Interviewer: The target is a nucleotidyltransferase family protein from the Patescibacteria group, possibly a single domain, and the binder is a nanobody.

Target sequence: MSKEKLKKSIRQAIEQDPHKQDILKVSLFGSYAYGQPKPDSDVDILIEFDPKSVVGFFKLFDIKDNFEKHLEKKVDLVTPEQLSQYFRDKVLQKAEKIYERR

Starting nanobody: EVQLQASGGGLVQAGGSLRLSCAASGSLSSISSMAWYRQSPGKERELVAKSVHRRKYYADSVKGRFTISNDAAKNTVDLQMNSLKPEDTAVYYCNARLRRYGDSGIYTDDVWGQGTQVTVSS

Backbone model:
């Protein structure tokens, strides 16, 4: 799957997600953004939620499942809070934005 | 960071009911599962019930009597304990398993709440 096809699929998944209103920003990081993905590599997606939204583990899993269904690939759906402090700055700097709510 | 606050313990007669509650705060998106454990005197801490997304798991000794439920709006995980027996007497602990991402990949941590005593008298 080309990177552009991957990005299009991610945007489509967001548009069809019942939790779309909670999603503020979605970016690609890791091997699919700036590395060398293998055929079985997980797709690393950074997701940022509206600060006013309450997003716990239940809602996060639902969004992850929706992405995996649309992409037909395993997804690591990651929030900035899940990134270790040192890794977080690196990811935020290098991540490739795919979607941002207006 | 994640903090857990457990409540609802106490003294109850055999056959009675109690509801334990565990409220999570902090970096909630890091949580991959929440669980209740218990420890009786002289025994190792044992899993009572676990909630992973929509899946629920129970120890054989509590199946049909205990129900774990979560409230996404309140970020709580409750344990409804019915038909209590003296054997259920223990300190009950709330646990959250965290999933984190670092340079070396994915790793997990456990966070524990303070124990809450449940005593079931005959």
């Amino acid at each position: 799957m080309s990177k552009e096809k991957l990005k299009k699929s991610i945007r489509q998944a967001i548009e069809q997600d019942p939790h779309k209103q909670d999603i503020l920003k979605v970016s690609l990081f890791g091997s699919y953004a700036y590395g060398q993905p293998k055929p079985d590599s997980d797709v690393d997606i950074l997701i940022e939620f509206d600060p006013k939204s309450v997003v716990g583990f239940f809602k996060l899993f639902d969004i992850k499942d929706n992405f995996e269904k649309h992409l037909e690939k395993k997804v690591d759906l990651v929030t900035p809070e899940q990134l270790s402090q040192y890794f977080r700055d690196k990811v935020l700097q290098k991540a490739e934005k795919i979607y941002e709510r207006r | 960071e994640v903090q857990l606050q457990a409540s609802g313990g106490g003294l109850v007669q055999a056959g009675g009911s109690l509801r334990l509650s565990c409220a999570a705060s902090g970096s909630l998106s890091s949580i991959s599962s929440m669980a209740w454990y218990r420890q009786s005197p002289g025994k190792e801490r044992e899993l009572v019930a676990k909630s992973v997304h929509r899946r629920k798991y129970y120890a054989d000794s509590v199946k049909g009597r205990f129900t774990i439920s979560n409230d996404a709006a309140k970020n709580t995980v409750d344990l409804q304990m019915n038909s209590l027996k003296p054997e259920d007497t223990a300190v009950y602990y709330c646990n959250a398993r965290l999933r984190r991402y670092g340079d070396s990949g994915i790793y997990t941590d456990d966070v524990w709440g303070q124990g809450t005593q449940v005593t079931v008298s005959s």

What is the site like?

Designer: It spans helices and loops, mixing hydrophobic residues such as Phe57, Phe61, Val78 and Phe87 with polar ones such as Asp65, Asp76 and Gln82. Numbering runs sequentially along each chain, with no antibody scheme. All structures and outcomes here are predicted, not measured.

Interviewer: What does the nanobody mutation D103Q do?

Designer: It leaves the score about level. This CDR3 position loses its negative charge, but neither design settles into a reliable pose. The starting nanobody remains the incumbent, the best design so far, on which each mutant is built.

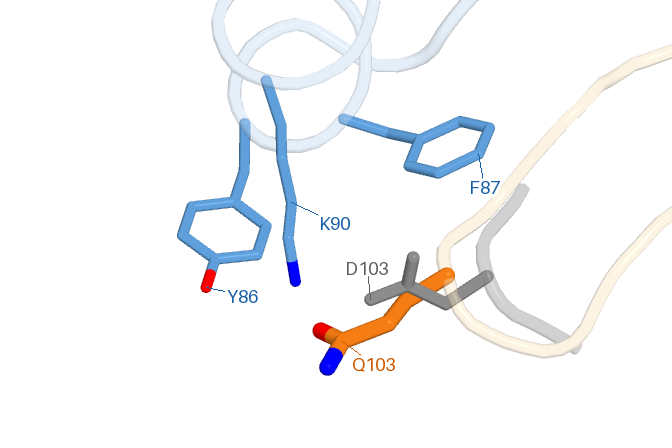
D103Q near target Tyr86, Phe87 and Lys90, with the old side chain gray, the new one orange and target residues blue. Each close-up shows one of several predicted models, with close polar atoms joined by dashes; the text counts only contacts that most of the models share.

Interviewer: And S27T with Y101D?

Designer: The calculation disfavors the pair. CDR1 gains a methyl group, while CDR3 trades an aromatic ring for a carboxylate. Without a dependable pose, contacts cannot explain the decline.

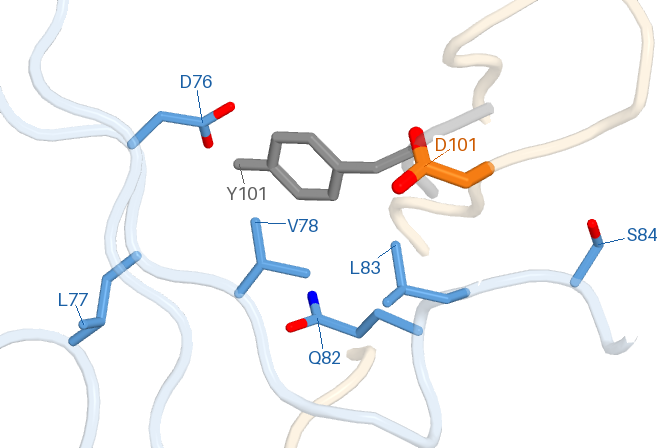
Y101D beside target Asp76, Val78, Gln82 and Leu83.

Interviewer: What about H53F with Y101V?

Designer: It roughly ties in silico, so the incumbent stays. A defined pose does emerge, with Phe53 of CDR2 against target Phe61. The binder's Val101 nestles among target Val78, Leu83 and Phe87 and forms backbone-to-backbone hydrogen bonds with Gln82 and Ser84. Plausible contacts alone do not guarantee a gain.

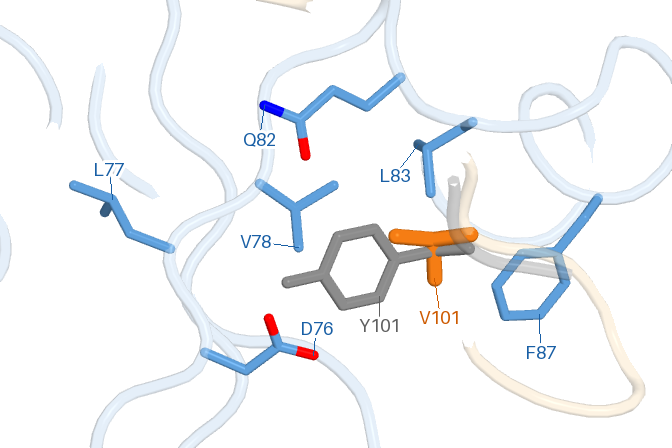
Y101V among target Val78, Gln82, Leu83 and Phe87.

Interviewer: How do H53I and D103L fare together?

Designer: The calculation is essentially indifferent. Two polar loop residues become aliphatic, yet the added hydrophobic surface yields no trustworthy placement on the target.

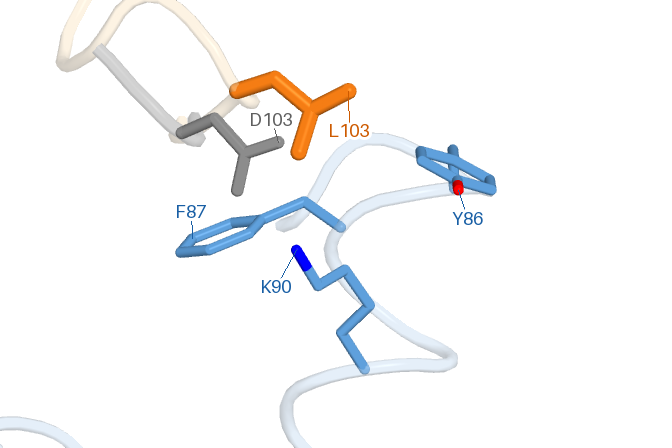
D103L near target Tyr86, Phe87 and Lys90.

Interviewer: And M34N with R54T?

Designer: That mutant underperforms in silico. CDR1's hydrophobic methionine becomes a polar amide, and CDR2 loses a positive charge. The pose is uncertain before and after, so the cause stays open.

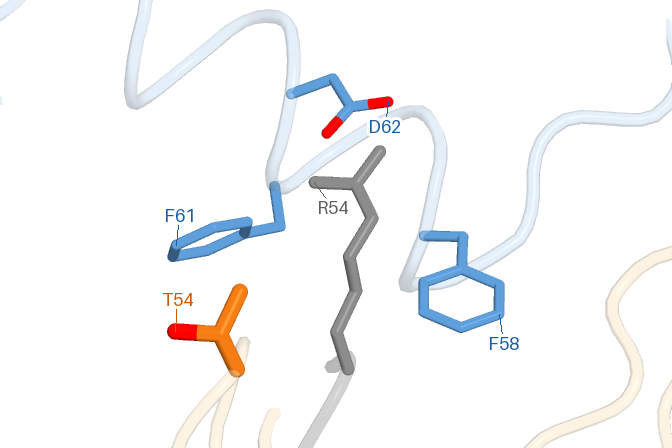
R54T near target Phe58, Phe61 and Asp62.

Interviewer: What does I106T do?

Designer: It makes little difference to the score. This CDR3 side chain becomes smaller and more polar, and the nanobody still has no settled position.

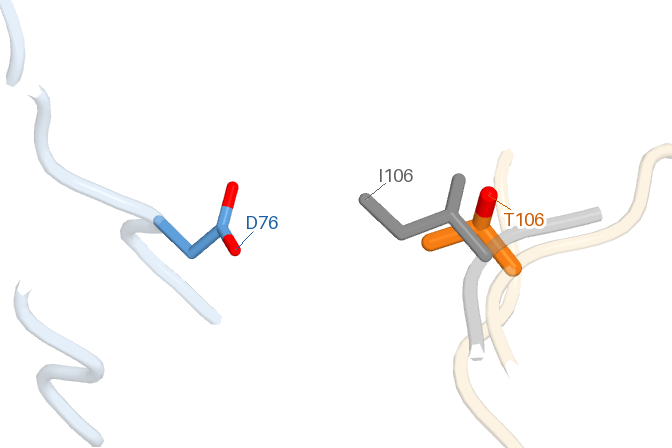
I106T near target Asp76.

Interviewer: How about R54Y with R100Q?

Designer: They are expected neither to help nor to hurt. Removing a positive charge from both CDR2 and CDR3 leaves the pose unresolved and the incumbent in place.

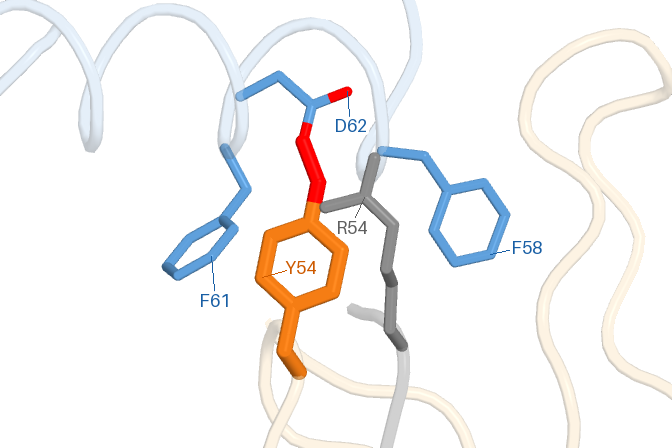
R54Y near target Phe58, Phe61 and Asp62.

Interviewer: And Y101I?

Designer: The calculation favors it, and it becomes the incumbent. A clear pose appears, with the binder's Ile101 against target Val78, Leu83 and Phe87, its backbone hydrogen-bonded to those of Gln82 and Ser84. A branched aliphatic side chain seems to suit this hydrophobic patch. Valine makes the same contacts without a gain, but it is smaller and comes with H53F, and either could matter.

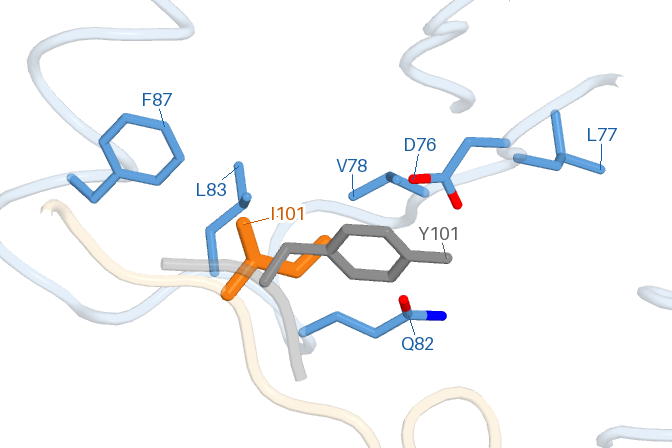
Y101I among target Val78, Gln82, Leu83 and Phe87.

Interviewer: What happens with R99I and Y107N?

Designer: The modelled interface deteriorates. In the incumbent's CDR3, Arg99 forms a salt bridge with target Asp76 and a hydrogen bond to Gln82, while Tyr107 only grazes target Ser84. The mutant has no reliable pose. Isoleucine's side chain can make neither polar link, which is a likely cause, though the mutations are not separated.

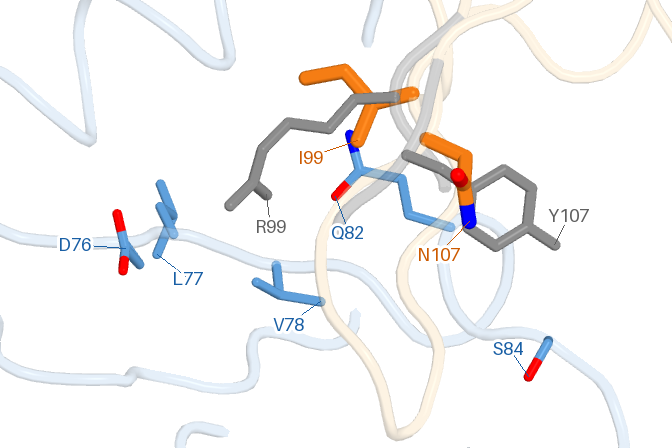
R99I and Y107N near target Asp76, Gln82 and Ser84.

Interviewer: And I31L?

Designer: It is inferior by the score. Ile31 of CDR1 rests on target Phe57, and with leucine the pose becomes uncertain. The two are hydrophobic isomers, so the position of the branch probably matters.

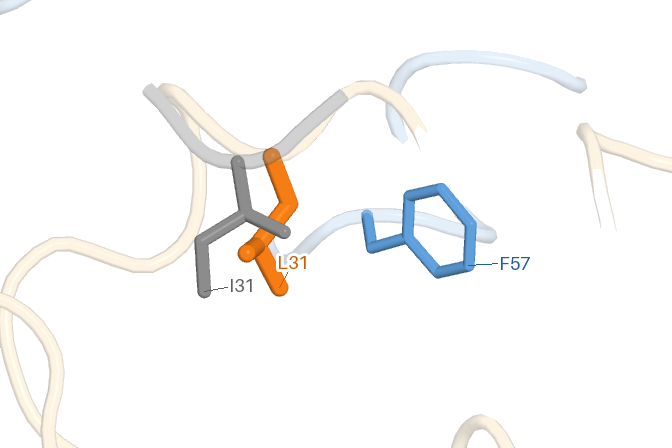
I31L beside target Phe57.

Interviewer: What about G102D with D109Y?

Designer: This mutant outperforms the incumbent in silico, and both CDR3 mutations carry forward. Asp102 skims target Ser84 and Phe87 just as glycine does, and position 109 has no lasting target contact either way. The binder's Asp103 gives up a salt bridge with target Lys90 and leans on Phe87 instead. The loop may be adjusting its shape, but these contacts do not clearly explain the gain.

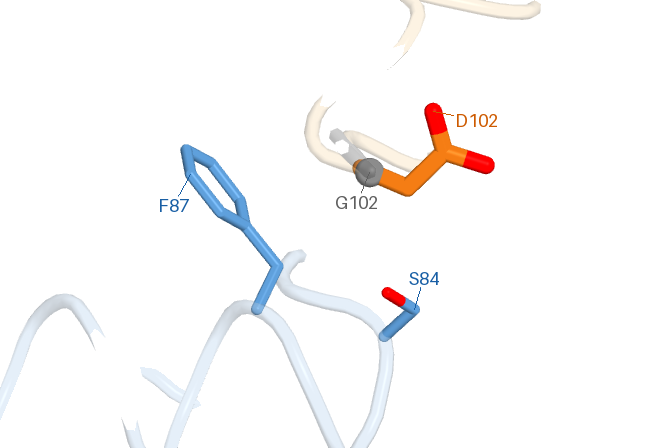
G102D near target Ser84 and Phe87.

Interviewer: How does S32P fare?

Designer: The modelled interface improves greatly, making this the incumbent. Position 32 itself merely swaps a glancing contact with target Phe61 for one with Phe57. Elsewhere, framework Leu4 and Ala24 now meet target Phe57, and the binder's Ser27 hydrogen-bonds to the backbone of target Val55. The binder's Ile31 leaves Phe57, and its Ser29 loses packing and a hydrogen bond with target Thr79. Proline restricts the backbone, so it plausibly reshapes CDR1 and lets Phe57 reach the framework.

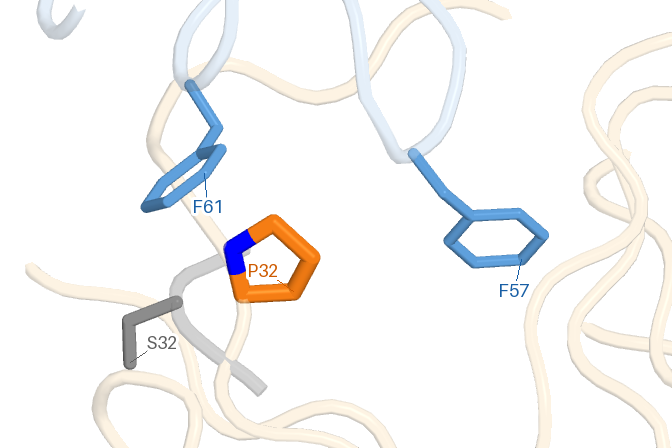
S32P near target Phe57 and Phe61.

Interviewer: And P32S with I101Y?

Designer: Those reversions are strongly disfavored by the calculation. The new contacts of binder Leu4, Ala24 and Ser27 disappear. Its Ile31 returns to target Phe57, Ser29 regains its bond to target Thr79, and Arg54 gains a salt bridge with target Asp62. Tyr101 keeps isoleucine's contacts and also presses on target Asp76 and Gln82, so touching more residues need not help. The result agrees with the separate gains from proline and isoleucine.

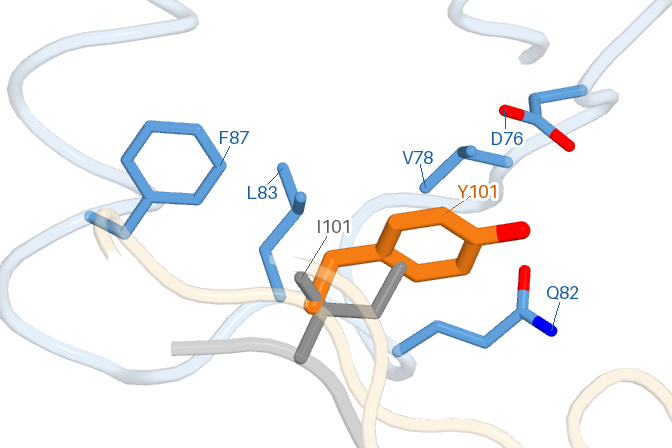
I101Y among target Asp76, Val78, Gln82, Leu83 and Phe87.

Interviewer: What about G26I with M34W?

Designer: They are expected to hurt badly. The incumbent's Gly26 brushes target Val54 and Val55, and its Met34 lies against target Phe57. With both CDR1 residues enlarged, no dependable pose remains. Tryptophan may crowd Phe57, or the loop may need glycine's flexibility.

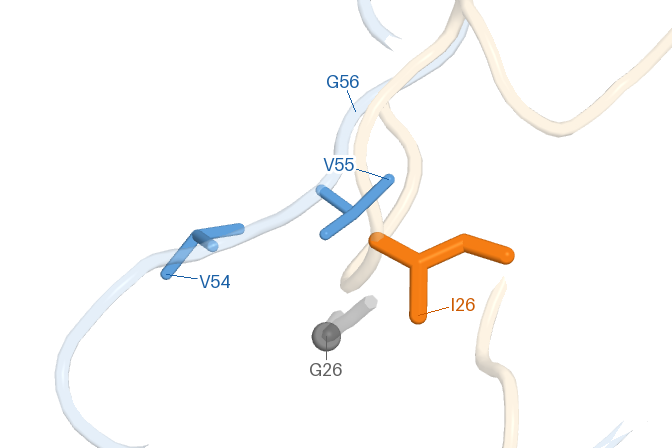
G26I near target Val54, Val55 and Gly56, with the mutant laid onto the incumbent's pose.

Interviewer: And S29L?

Designer: It is far inferior by the score. Leucine keeps serine's contact with target Glu81 and the hydrogen bonds from its backbone to Thr79 and Gln82. The losses lie elsewhere: binder Leu4 parts from target Phe57, and binder Ser27 loses both its packing and its hydrogen bond with target Val55. The bulkier side chain probably displaces the neighboring stretch of CDR1.

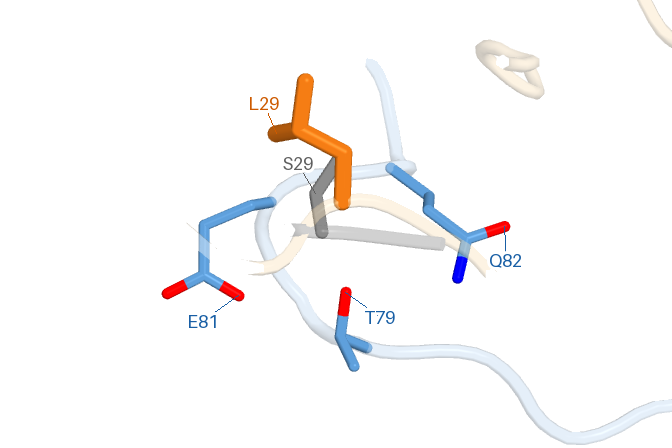
S29L beside target Thr79, Glu81 and Gln82.

Interviewer: How do S30T and R54T fare?

Designer: In silico, they underperform by a wide margin. The incumbent's Ser30 sits against target Gln82, while its Arg54 lies on target Phe61 and forms a salt bridge with Asp65. The mutant cannot be placed reliably. Threonine lacks arginine's reach and charge, though added bulk at position 30 could also contribute.

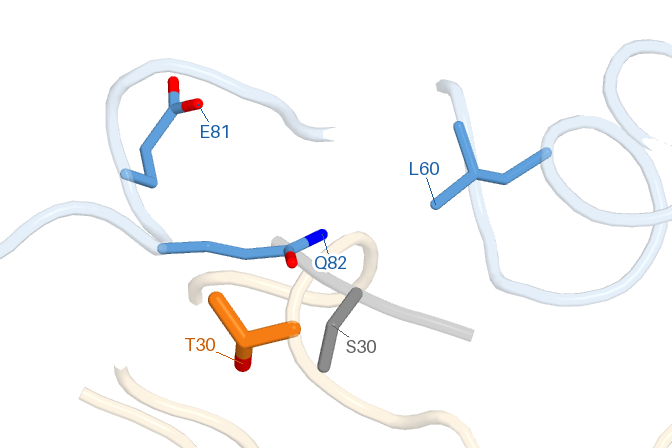
S30T near target Leu60, Glu81 and Gln82.

Interviewer: What about R54L with I101P?

Designer: The modelled interface deteriorates sharply, leaving no clear pose. Leucine cannot replace arginine's salt bridge to target Asp65. Proline lacks an amide hydrogen and constrains the chain, which could disrupt position 101's backbone pairing with target Gln82 and Ser84. Either mutation could be responsible.

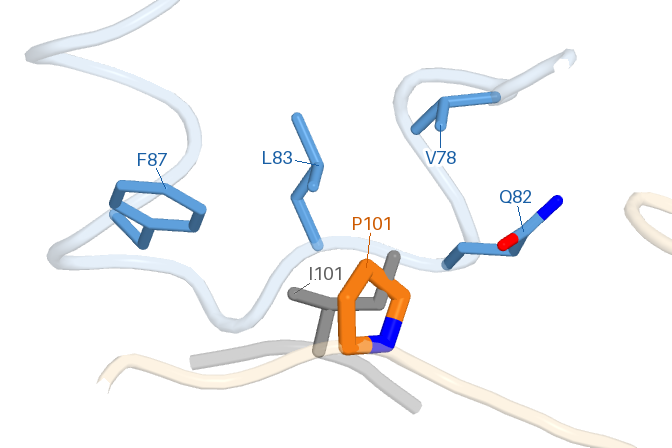
I101P near target Val78, Gln82, Leu83 and Phe87, with the mutant laid onto the incumbent's pose.

Interviewer: And I101Y with D102G?

Designer: The calculation heavily disfavors this mutant, and its pose is unresolved. The incumbent's Ile101 fits against target Val78, Leu83 and Phe87, while its Asp102 makes only light contact with Ser84 and Phe87. A bulky ring beside a flexible glycine may unsettle CDR3, but their shares cannot be separated.

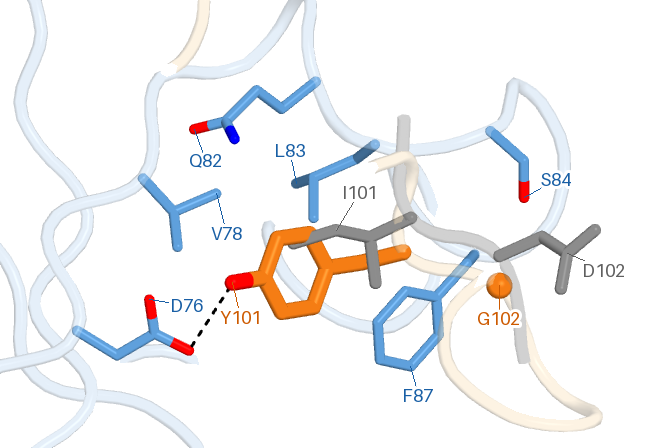
I101Y and D102G near target Val78, Leu83, Ser84 and Phe87.

Interviewer: Which design comes out best overall?

Designer: The one carrying S32P, Y101I, G102D and D109Y. It is far superior to the start by the score, with moderate confidence in its predicted interface.

Its sequence is: EVQLQASGGGLVQAGGSLRLSCAASGSLSSIPSMAWYRQSPGKERELVAKSVHRRKYYADSVKGRFTISNDAAKNTVDLQMNSLKPEDTAVYYCNARLRRIDDSGIYTYDVWGQGTQVTVSS

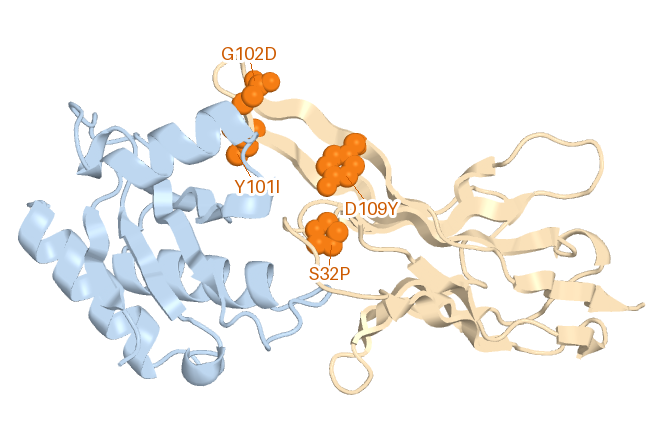
The final complex, with the target pale blue, the nanobody pale orange and the side chains changed from the start as orange spheres.

Interviewer: So what does this target want from a binder?

Designer: The predictions favor two hydrophobic anchors. In one, target Phe57 is surrounded by the binder's Leu28 and Met34 and framework Leu4, Ala24 and Val77, apparently helped by Pro32. In the other, the binder's branched Ile101 meets target Val78, Leu83 and Phe87 while its backbone pairs with Gln82 and Ser84.

Around these, they favor isoleucine at binder position 31, now against target Leu60, Phe61 and Lys64, and a small serine at 29. The favored design also keeps Ser27 bonded to target Val55, and long, positive Arg54 and Arg99 paired with target Asp65 and Asp76. The binder's Asp102 and Tyr109 are supported only as a pair.

The predictions argue against leucine at 29 or 31, serine at 32 and tyrosine at 101. Less certainly, because the mutations come in pairs, they also disfavor aspartate or proline at 101, extra bulk at 26, 30 or 34, and the loss of either arginine.